Designing a minibinder against TBC1 domain family member 15

The starting design is a 92-residue minibinder that lays its first two helices against a largely helical surface of an arthropod TBC1 domain family member 15. All structures and effects described here come from a model's predictions, and real binding may differ.

Target sequence: MTHSEIKNLQRRKTEEYFSMKLQWRSMTEGQESRFSEYRERKSLVEKDVNRTDRTHPFYAGENNPNLIVLQDILMTYVMYNFDLGYVQGMSDILAPLLLLLGNEVDSFWCFAGFMEKIAPNFDMDQAGMKQQLLHLQQLLTFASPELAQHLAQKDSGNMYFCFRWLLVWFKREFSHRDIMRLWEVLWTGLPCANFHLLICVAILDTEKDILIGKDYGFTEVLKHVNDLSMRLDVDKILSTAEGIYHQIVSAPHLTDQIRVILGLPTIGRSYTEDSHSDTEDKEASPKAECSRTKETSRSNATTNGNGTDQRVLFTPEADEVTLEYNGIQISVVTKTVWALLA

Starting binder: GRLELFIYKILQAFATQDLSDEAFDLLAEILEAVFDSKDLDELAKRAKKAFKKFSKEVQEEFMEKLIEKVEALGIDEKLVQILKDAKKEANS

This is the structural model for those sequences.
Amino acid sequence: MTHSEIKNLQRRKTEEYFSMKLQWRSMTEGQESRFSEYRERKSLVEKDVNRTDRTHPFYAGENNPNLIVLQDILMTYVMYNFDLGYVQGMSDILAPLLLLLGNEVDSFWCFAGFMEKIAPNFDMDQAGMKQQLLHLQQLLTFASPELAQHLAQKDSGNMYFCFRWLLVWFKREFSHRDIMRLWEVLWTGLPCANFHLLICVAILDTEKDILIGKDYGFTEVLKHVNDLSMRLDVDKILSTAEGIYHQIVSAPHLTDQIRVILGLPTIGRSYTEDSHSDTEDKEASPKAECSRTKETSRSNATTNGNGTDQRVLFTPEADEVTLEYNGIQISVVTKTVWALLA
Amino acid sequence: GRLELFIYKILQAFATQDLSDEAFDLLAEILEAVFDSKDLDELAKRAKKAFKKFSKEVQEEFMEKLIEKVEALGIDEKLVQILKDAKKEANS
Repeated sequence: MTHSEIKNLQRRKTEEYFSMKLQWRSMTEGQESRFSEYRERKSLVEKDVNRTDRTHPFYAGENNPNLIVLQDILMTYVMYNFDLGYVQGMSDILAPLLLLLGNEVDSFWCFAGFMEKIAPNFDMDQAGMKQQLLHLQQLLTFASPELAQHLAQKDSGNMYFCFRWLLVWFKREFSHRDIMRLWEVLWTGLPCANFHLLICVAILDTEKDILIGKDYGFTEVLKHVNDLSMRLDVDKILSTAEGIYHQIVSAPHLTDQIRVILGLPTIGRSYTEDSHSDTEDKEASPKAECSRTKETSRSNATTNGNGTDQRVLFTPEADEVTLEYNGIQISVVTKTVWALLA
Repeated sequence: GRLELFIYKILQAFATQDLSDEAFDLLAEILEAVFDSKDLDELAKRAKKAFKKFSKEVQEEFMEKLIEKVEALGIDEKLVQILKDAKKEANS
């Protein structure tokens, strides 16, 4: 995409955003009174915004203008995707994006692109969450069978203790700095489909000696996992998840069930047959460069996403992250927004 | 079914709220009660027992942040009423 094409895209998306924003901002009090779904969604948005990330300086304090921007983006999204509407938790997805990007329009389009990937999490019938929990249980059983057996014996095979991780894509488990690091890696779609489920497996595999050794049952597992919030090392987890991926795809008894979950080509043979014609070396997905490289996240993070030049950089006024992706980039944030739109 | 959807909507409300440690402990016990009970009479008994372990303040936090949000969805009025009755009986 040329520089001119990028600028034209940015202009059109800006015009589109403010057109949608004007639609709801121009409603009169009389029009609002006749539109019960809009009022219900507006009320939900207001309640969520009022409690979102209020301990962070960017959102703290009464009459904070950044909360107004957060609300405006969410209200515009309700108009953009009226069929989905507003569901509690969407503010948790948006808040780190606005903080990092510092730009209303870029934040909206990044959010909209992210929501396209995770919207099934918010469906009223919860079919998307049910499928993810089932796939996670299957991945854990393959990768960490002793832990999976323990959980099943303790009435925890439903994986309910991972629900929060999946619903809001780990947002409540990490600092704003670390969650943006994780999300940028996950957004690459590398090394495989559903890599976020391998993040879950990596966390649980790391904890298995405690969970099994202390013989934790349903409530103890749920509490232990809940208490991991803000105590996880994102770069170590990314490295472990990548290692688990490679162990899975190189396993001689890898099944088509697991291949489907990870987006790998199936072979259509039963596991009990000889698989010596297996082509595990043909894994199509290249690894996420931002997660496996040598230069990786030197400050409190080691392997940052792409190559040895990748670093996590903060500014005191904005928790911005600068990353290299498939080469040297001046601003990863702008490229990340447009990558989600692609 | 509808029981599974009810559990998922409680979990969704949990995932988007800041609960006190005590309200979380009550949530864990209620989830276990819903999960383990073979019928609604057993659920009512287990829920009452769970509520009794916690202060009125913790019970109210649980109801406000989790159950009232699920109630607004209209998914299963019977289960919501069982939890409301169990809370009331726990404080009688």

On the binder's first helix, Tyr8, Leu11 and Gln12 gather around the target's Phe163, and the loop that follows meets the target's Arg172. The second helix runs along the target's Phe218 to Asn226. Each round tests a binder mutation on the parent, the best design so far.

What does A15F do, near the end of the first helix? Predicted affinity falls sharply. The binder's Ala15 rests against the target's Arg164, with a backbone hydrogen bond to Arg172. Phenylalanine keeps both and also reaches the target's Gly89, Leu167 and Val168, but the binder's Tyr8, Lys9 and Phe14 each lose a contact. The ring may be too large to fit without disturbing the helix.

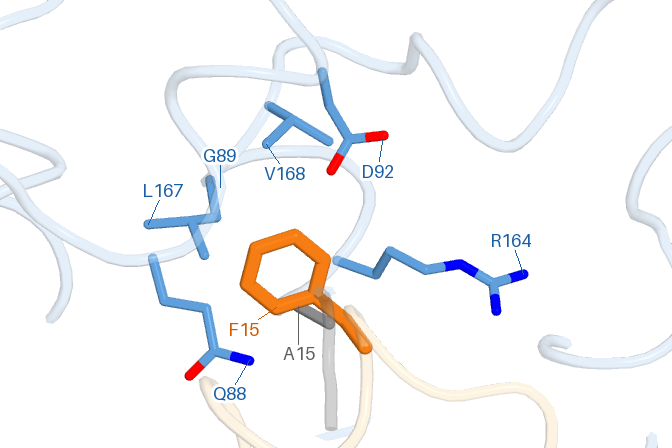
A15F near the target's Gly89, Arg164, Leu167 and Val168, with the old side chain gray, the new one orange and target residues blue. Throughout, dashed lines are the polar contacts of just the one model drawn; the text goes by what most predictions agree on, which may be fewer bonds.

How does F24G, in the second helix, compare? It lowers predicted affinity. The binder's Phe24 lies across the target's Leu222, Lys223 and Asn226, whereas glycine makes no lasting contact. Losing that buried surface is a likely cause, and glycine's flexibility may also weaken the helix.

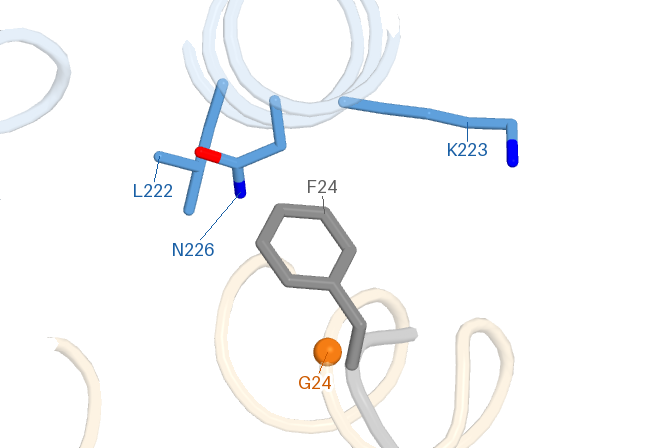
F24G beside the target's Leu222, Lys223 and Asn226.

What happens with L5R? Predicted affinity holds about level, so the starting design remains the parent. The binder's Leu5 touches the target's Asp125 and Gln126, while arginine settles on no partner, despite the acidic residue nearby. Leucine's contacts here seem to contribute little.

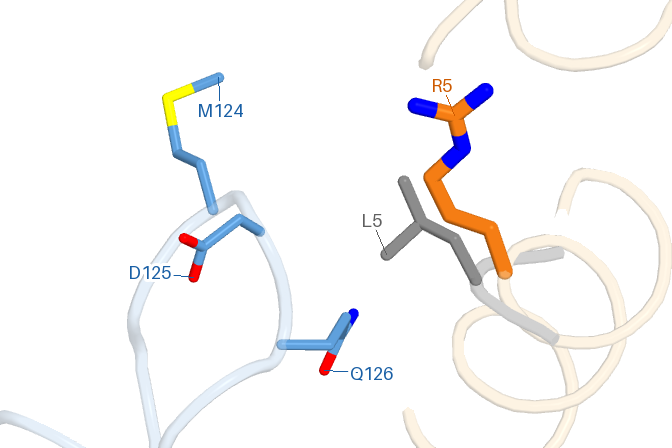
L5R near the target's Met124, Asp125 and Gln126.

What about A15L? Again there is a steep fall in predicted affinity. Leucine keeps alanine's contacts and adds packing against the target's Val168 and Arg172. As with phenylalanine, however, the binder's Tyr8 loses the target's Met129, and its Lys9 no longer lies against Met124. Both results suggest a tight space, where extra contacts cannot make up for extra bulk.

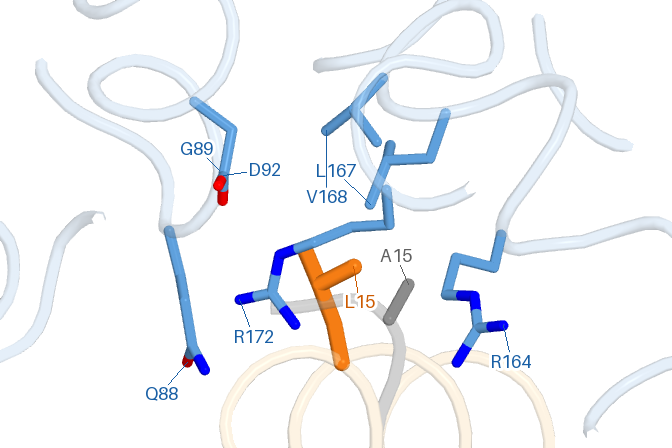
A15L among the target's Arg164, Leu167, Val168 and Arg172.

How does the design respond to Q12H? Predicted affinity rises, and this variant becomes the parent. The binder's Gln12 hydrogen-bonds to the target's Gln126 and sits against Phe163 and Leu167. Histidine keeps that packing but bonds to the backbone of the target's Gln88 instead. A flat ring with polar nitrogens plausibly suits a spot that offers both hydrophobic surface and an exposed backbone group.

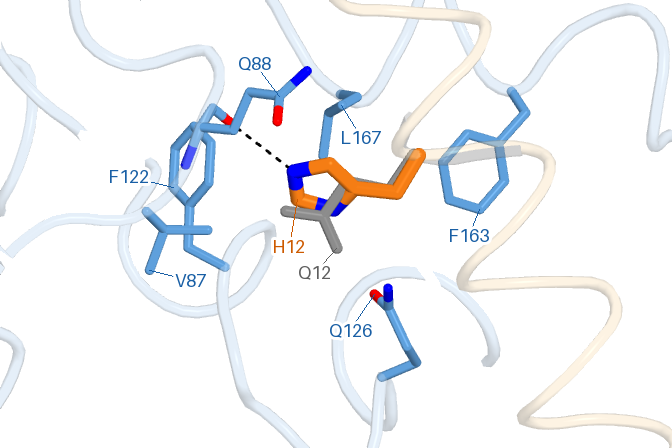
Q12H with the target's Gln88, Gln126, Phe163 and Leu167.

What does L11A do to this parent? Predicted affinity drops a long way. The binder's Leu11 spans the target's Tyr160 and Phe163, but alanine reaches only Phe163. Further along the helix, the binder's Glu4 and Leu5 lose packing too. The shorter side chain probably leaves a gap beside the two aromatic rings.

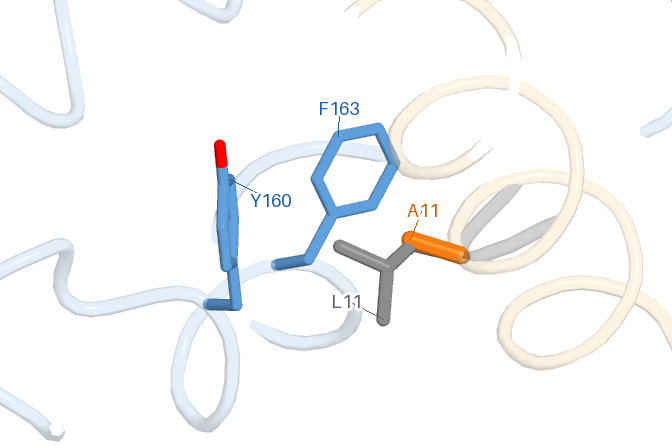
L11A next to the target's Tyr160 and Phe163.

Does Y8F, which removes a hydroxyl, make a difference? There is little change in predicted affinity. Like tyrosine, phenylalanine nestles among the target's Gln126, Met129, Lys130, Leu133, Tyr160 and Phe163. The ring appears to do the work in this largely hydrophobic pocket, although the binder's Thr16 loses its hydrogen bond to the target's Gln88.

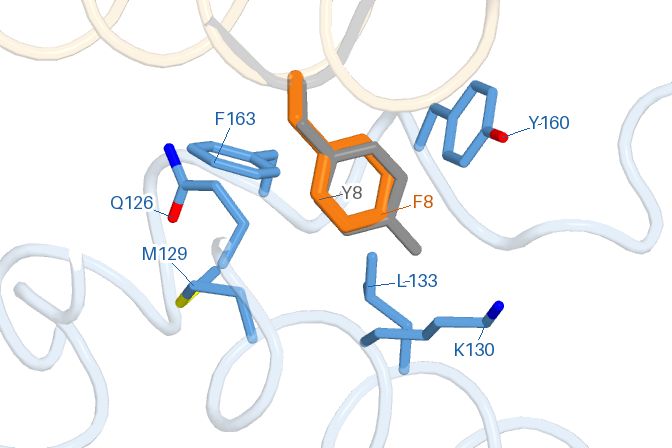
Y8F amid the target's Gln126, Met129, Lys130, Leu133, Tyr160 and Phe163.

What follows from I7V? Predicted affinity stays much the same. Isoleucine and valine both lean on the target's Tyr160, so the extra carbon of the binder's Ile7 seems dispensable.

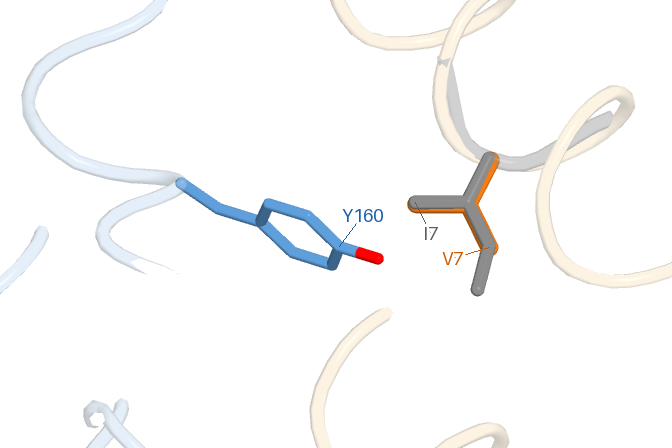
I7V beside the target's Tyr160.

How does D36E fare? It leaves predicted affinity essentially where it was. The binder's Asp36 sits close to the target's Asp155, and glutamate keeps a negative charge in the same neighborhood. Any repulsion presumably persists, so this round cannot show what removing the charge would do.

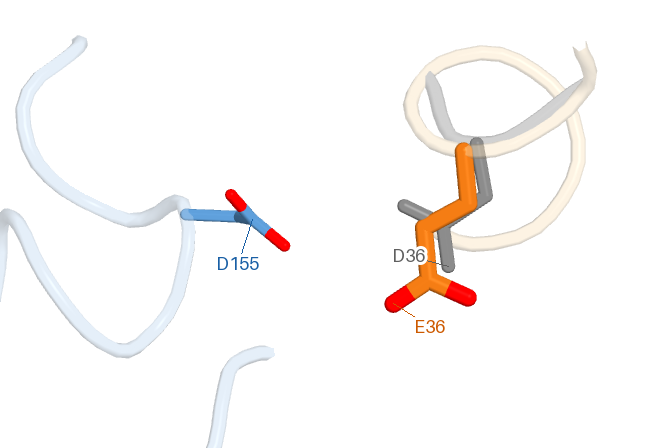
D36E near the target's Asp155.

What is the effect of L11Y? Predicted affinity is about equal to the parent's. Tyrosine retains leucine's contacts with the target's Tyr160 and Phe163 and extends to Leu222. The binder's Glu4, Leu5 and Lys9 give up some packing, which may offset the added surface.

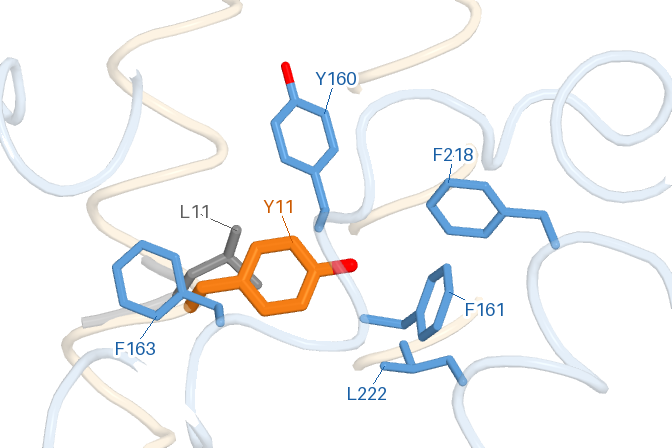
L11Y with the target's Tyr160, Phe163, Phe218 and Leu222.

And L11W, with a larger ring? Predicted affinity hardly moves. Tryptophan also covers the target's Tyr160, Phe163 and Leu222, and adds a hydrogen bond to the Tyr160 backbone. The packing losses seen with tyrosine recur. The site evidently has room for bulk without rewarding it, and the parent keeps Leu11.

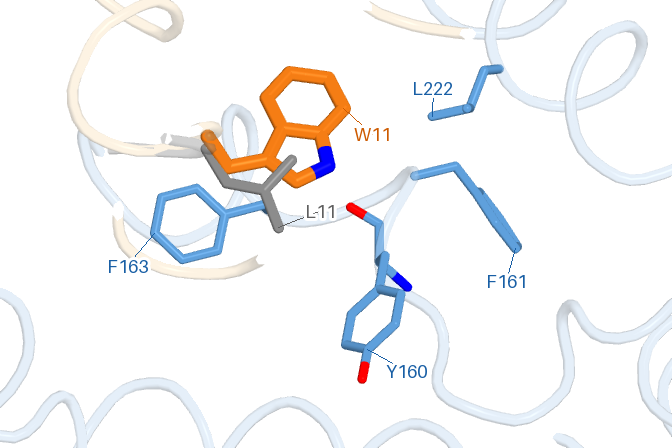
L11W with the target's Tyr160, Phe163 and Leu222.

What does L5H change? Predicted affinity is nearly unaltered. Where leucine lies against the target's Asp125 and Gln126, histidine only grazes Met124 and Gln126. Together with the arginine result, this suggests that binder position 5 is a tolerant edge of the interface.

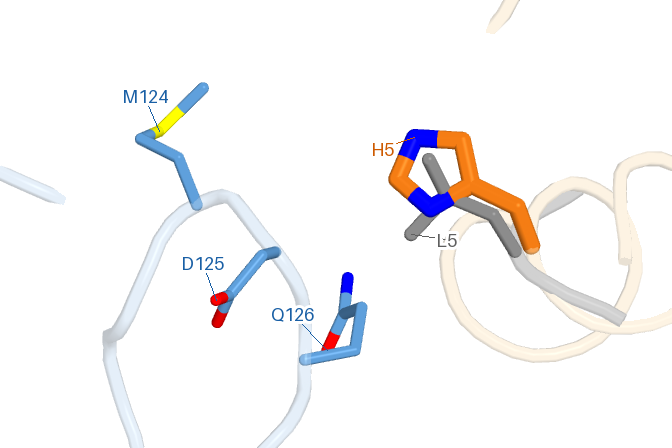
L5H near the target's Met124, Asp125 and Gln126.

How does L11R turn out? Predicted affinity falls heavily. The model cannot place this variant on the target with confidence, so there are no reliable new contacts to compare. One plausible reading is that burying a charge where leucine meets the target's Tyr160 and Phe163 is costly, whereas large uncharged side chains are accepted.

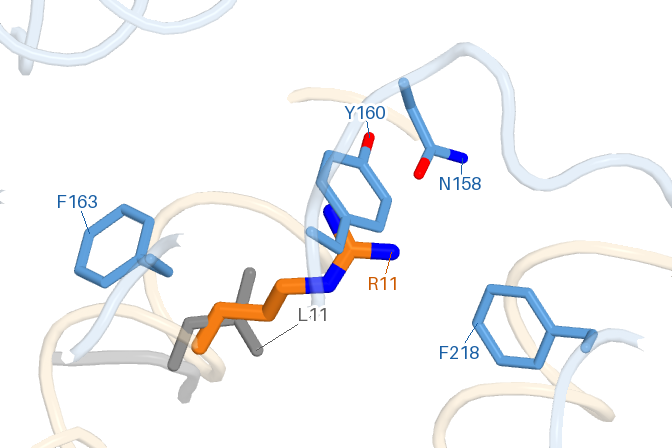
L11R laid onto the parent's pose, near the target's Asn158, Tyr160, Phe163 and Phe218.

What comes of F35N, in the second helix? A rise in predicted affinity follows, and the mutation is kept. In the parent, the binder's Phe35 lies against the target's Asp155, a poor chemical match for a hydrophobic ring. Asparagine hydrogen-bonds to the Asp155 backbone and to the target's Asn158, while touching Phe218. The binder's Leu31 also gains contact with the target's Leu222. A small amide seems to suit this polar loop better.

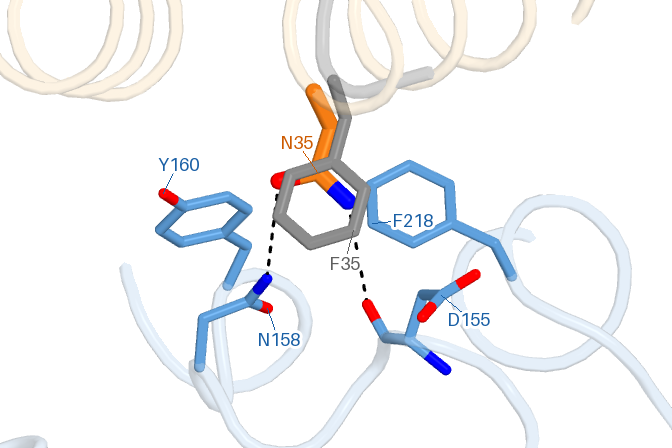
F35N with the target's Asp155, Asn158, Tyr160 and Phe218.

The best design overall is Q12H+F35N, with higher predicted affinity than the start and a confidently modelled interface.

Final binder: GRLELFIYKILHAFATQDLSDEAFDLLAEILEAVNDSKDLDELAKRAKKAFKKFSKEVQEEFMEKLIEKVEALGIDEKLVQILKDAKKEANS

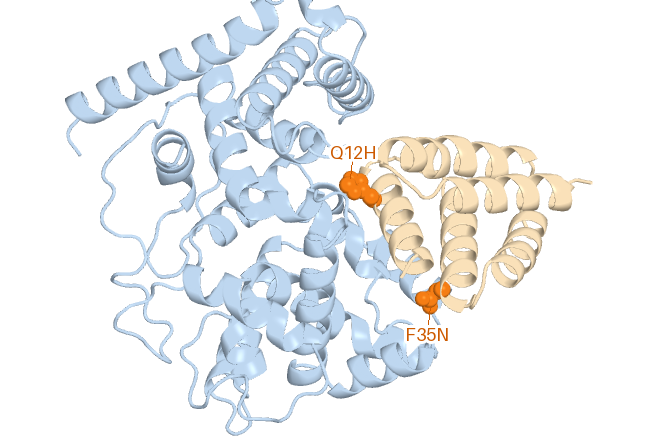
The final complex, with the target pale blue, the binder pale orange and the side chains that differ from the start as orange spheres.

The predictions favor a binder that covers the target's Tyr160 and Phe163 with an aromatic ring at position 8 and a sizeable uncharged side chain at 11, where leucine, tyrosine and tryptophan all serve. They favor small alanine at binder position 15, Phe24 against the target's Leu222 region, and hydrogen-bonding side chains facing the target's loops, namely His12 and Asn35. Salt bridges from the binder's Glu4, Asp18 and Asp25 to the target's Lys130, Arg172 and Lys223 appear in both the starting and final models, but their value is untested. Binder positions 5, 7 and 36 tolerate the substitutions tried. The changes to avoid, by these predictions, are bulk at 15, alanine or arginine at 11, and stripping the side chain from 24.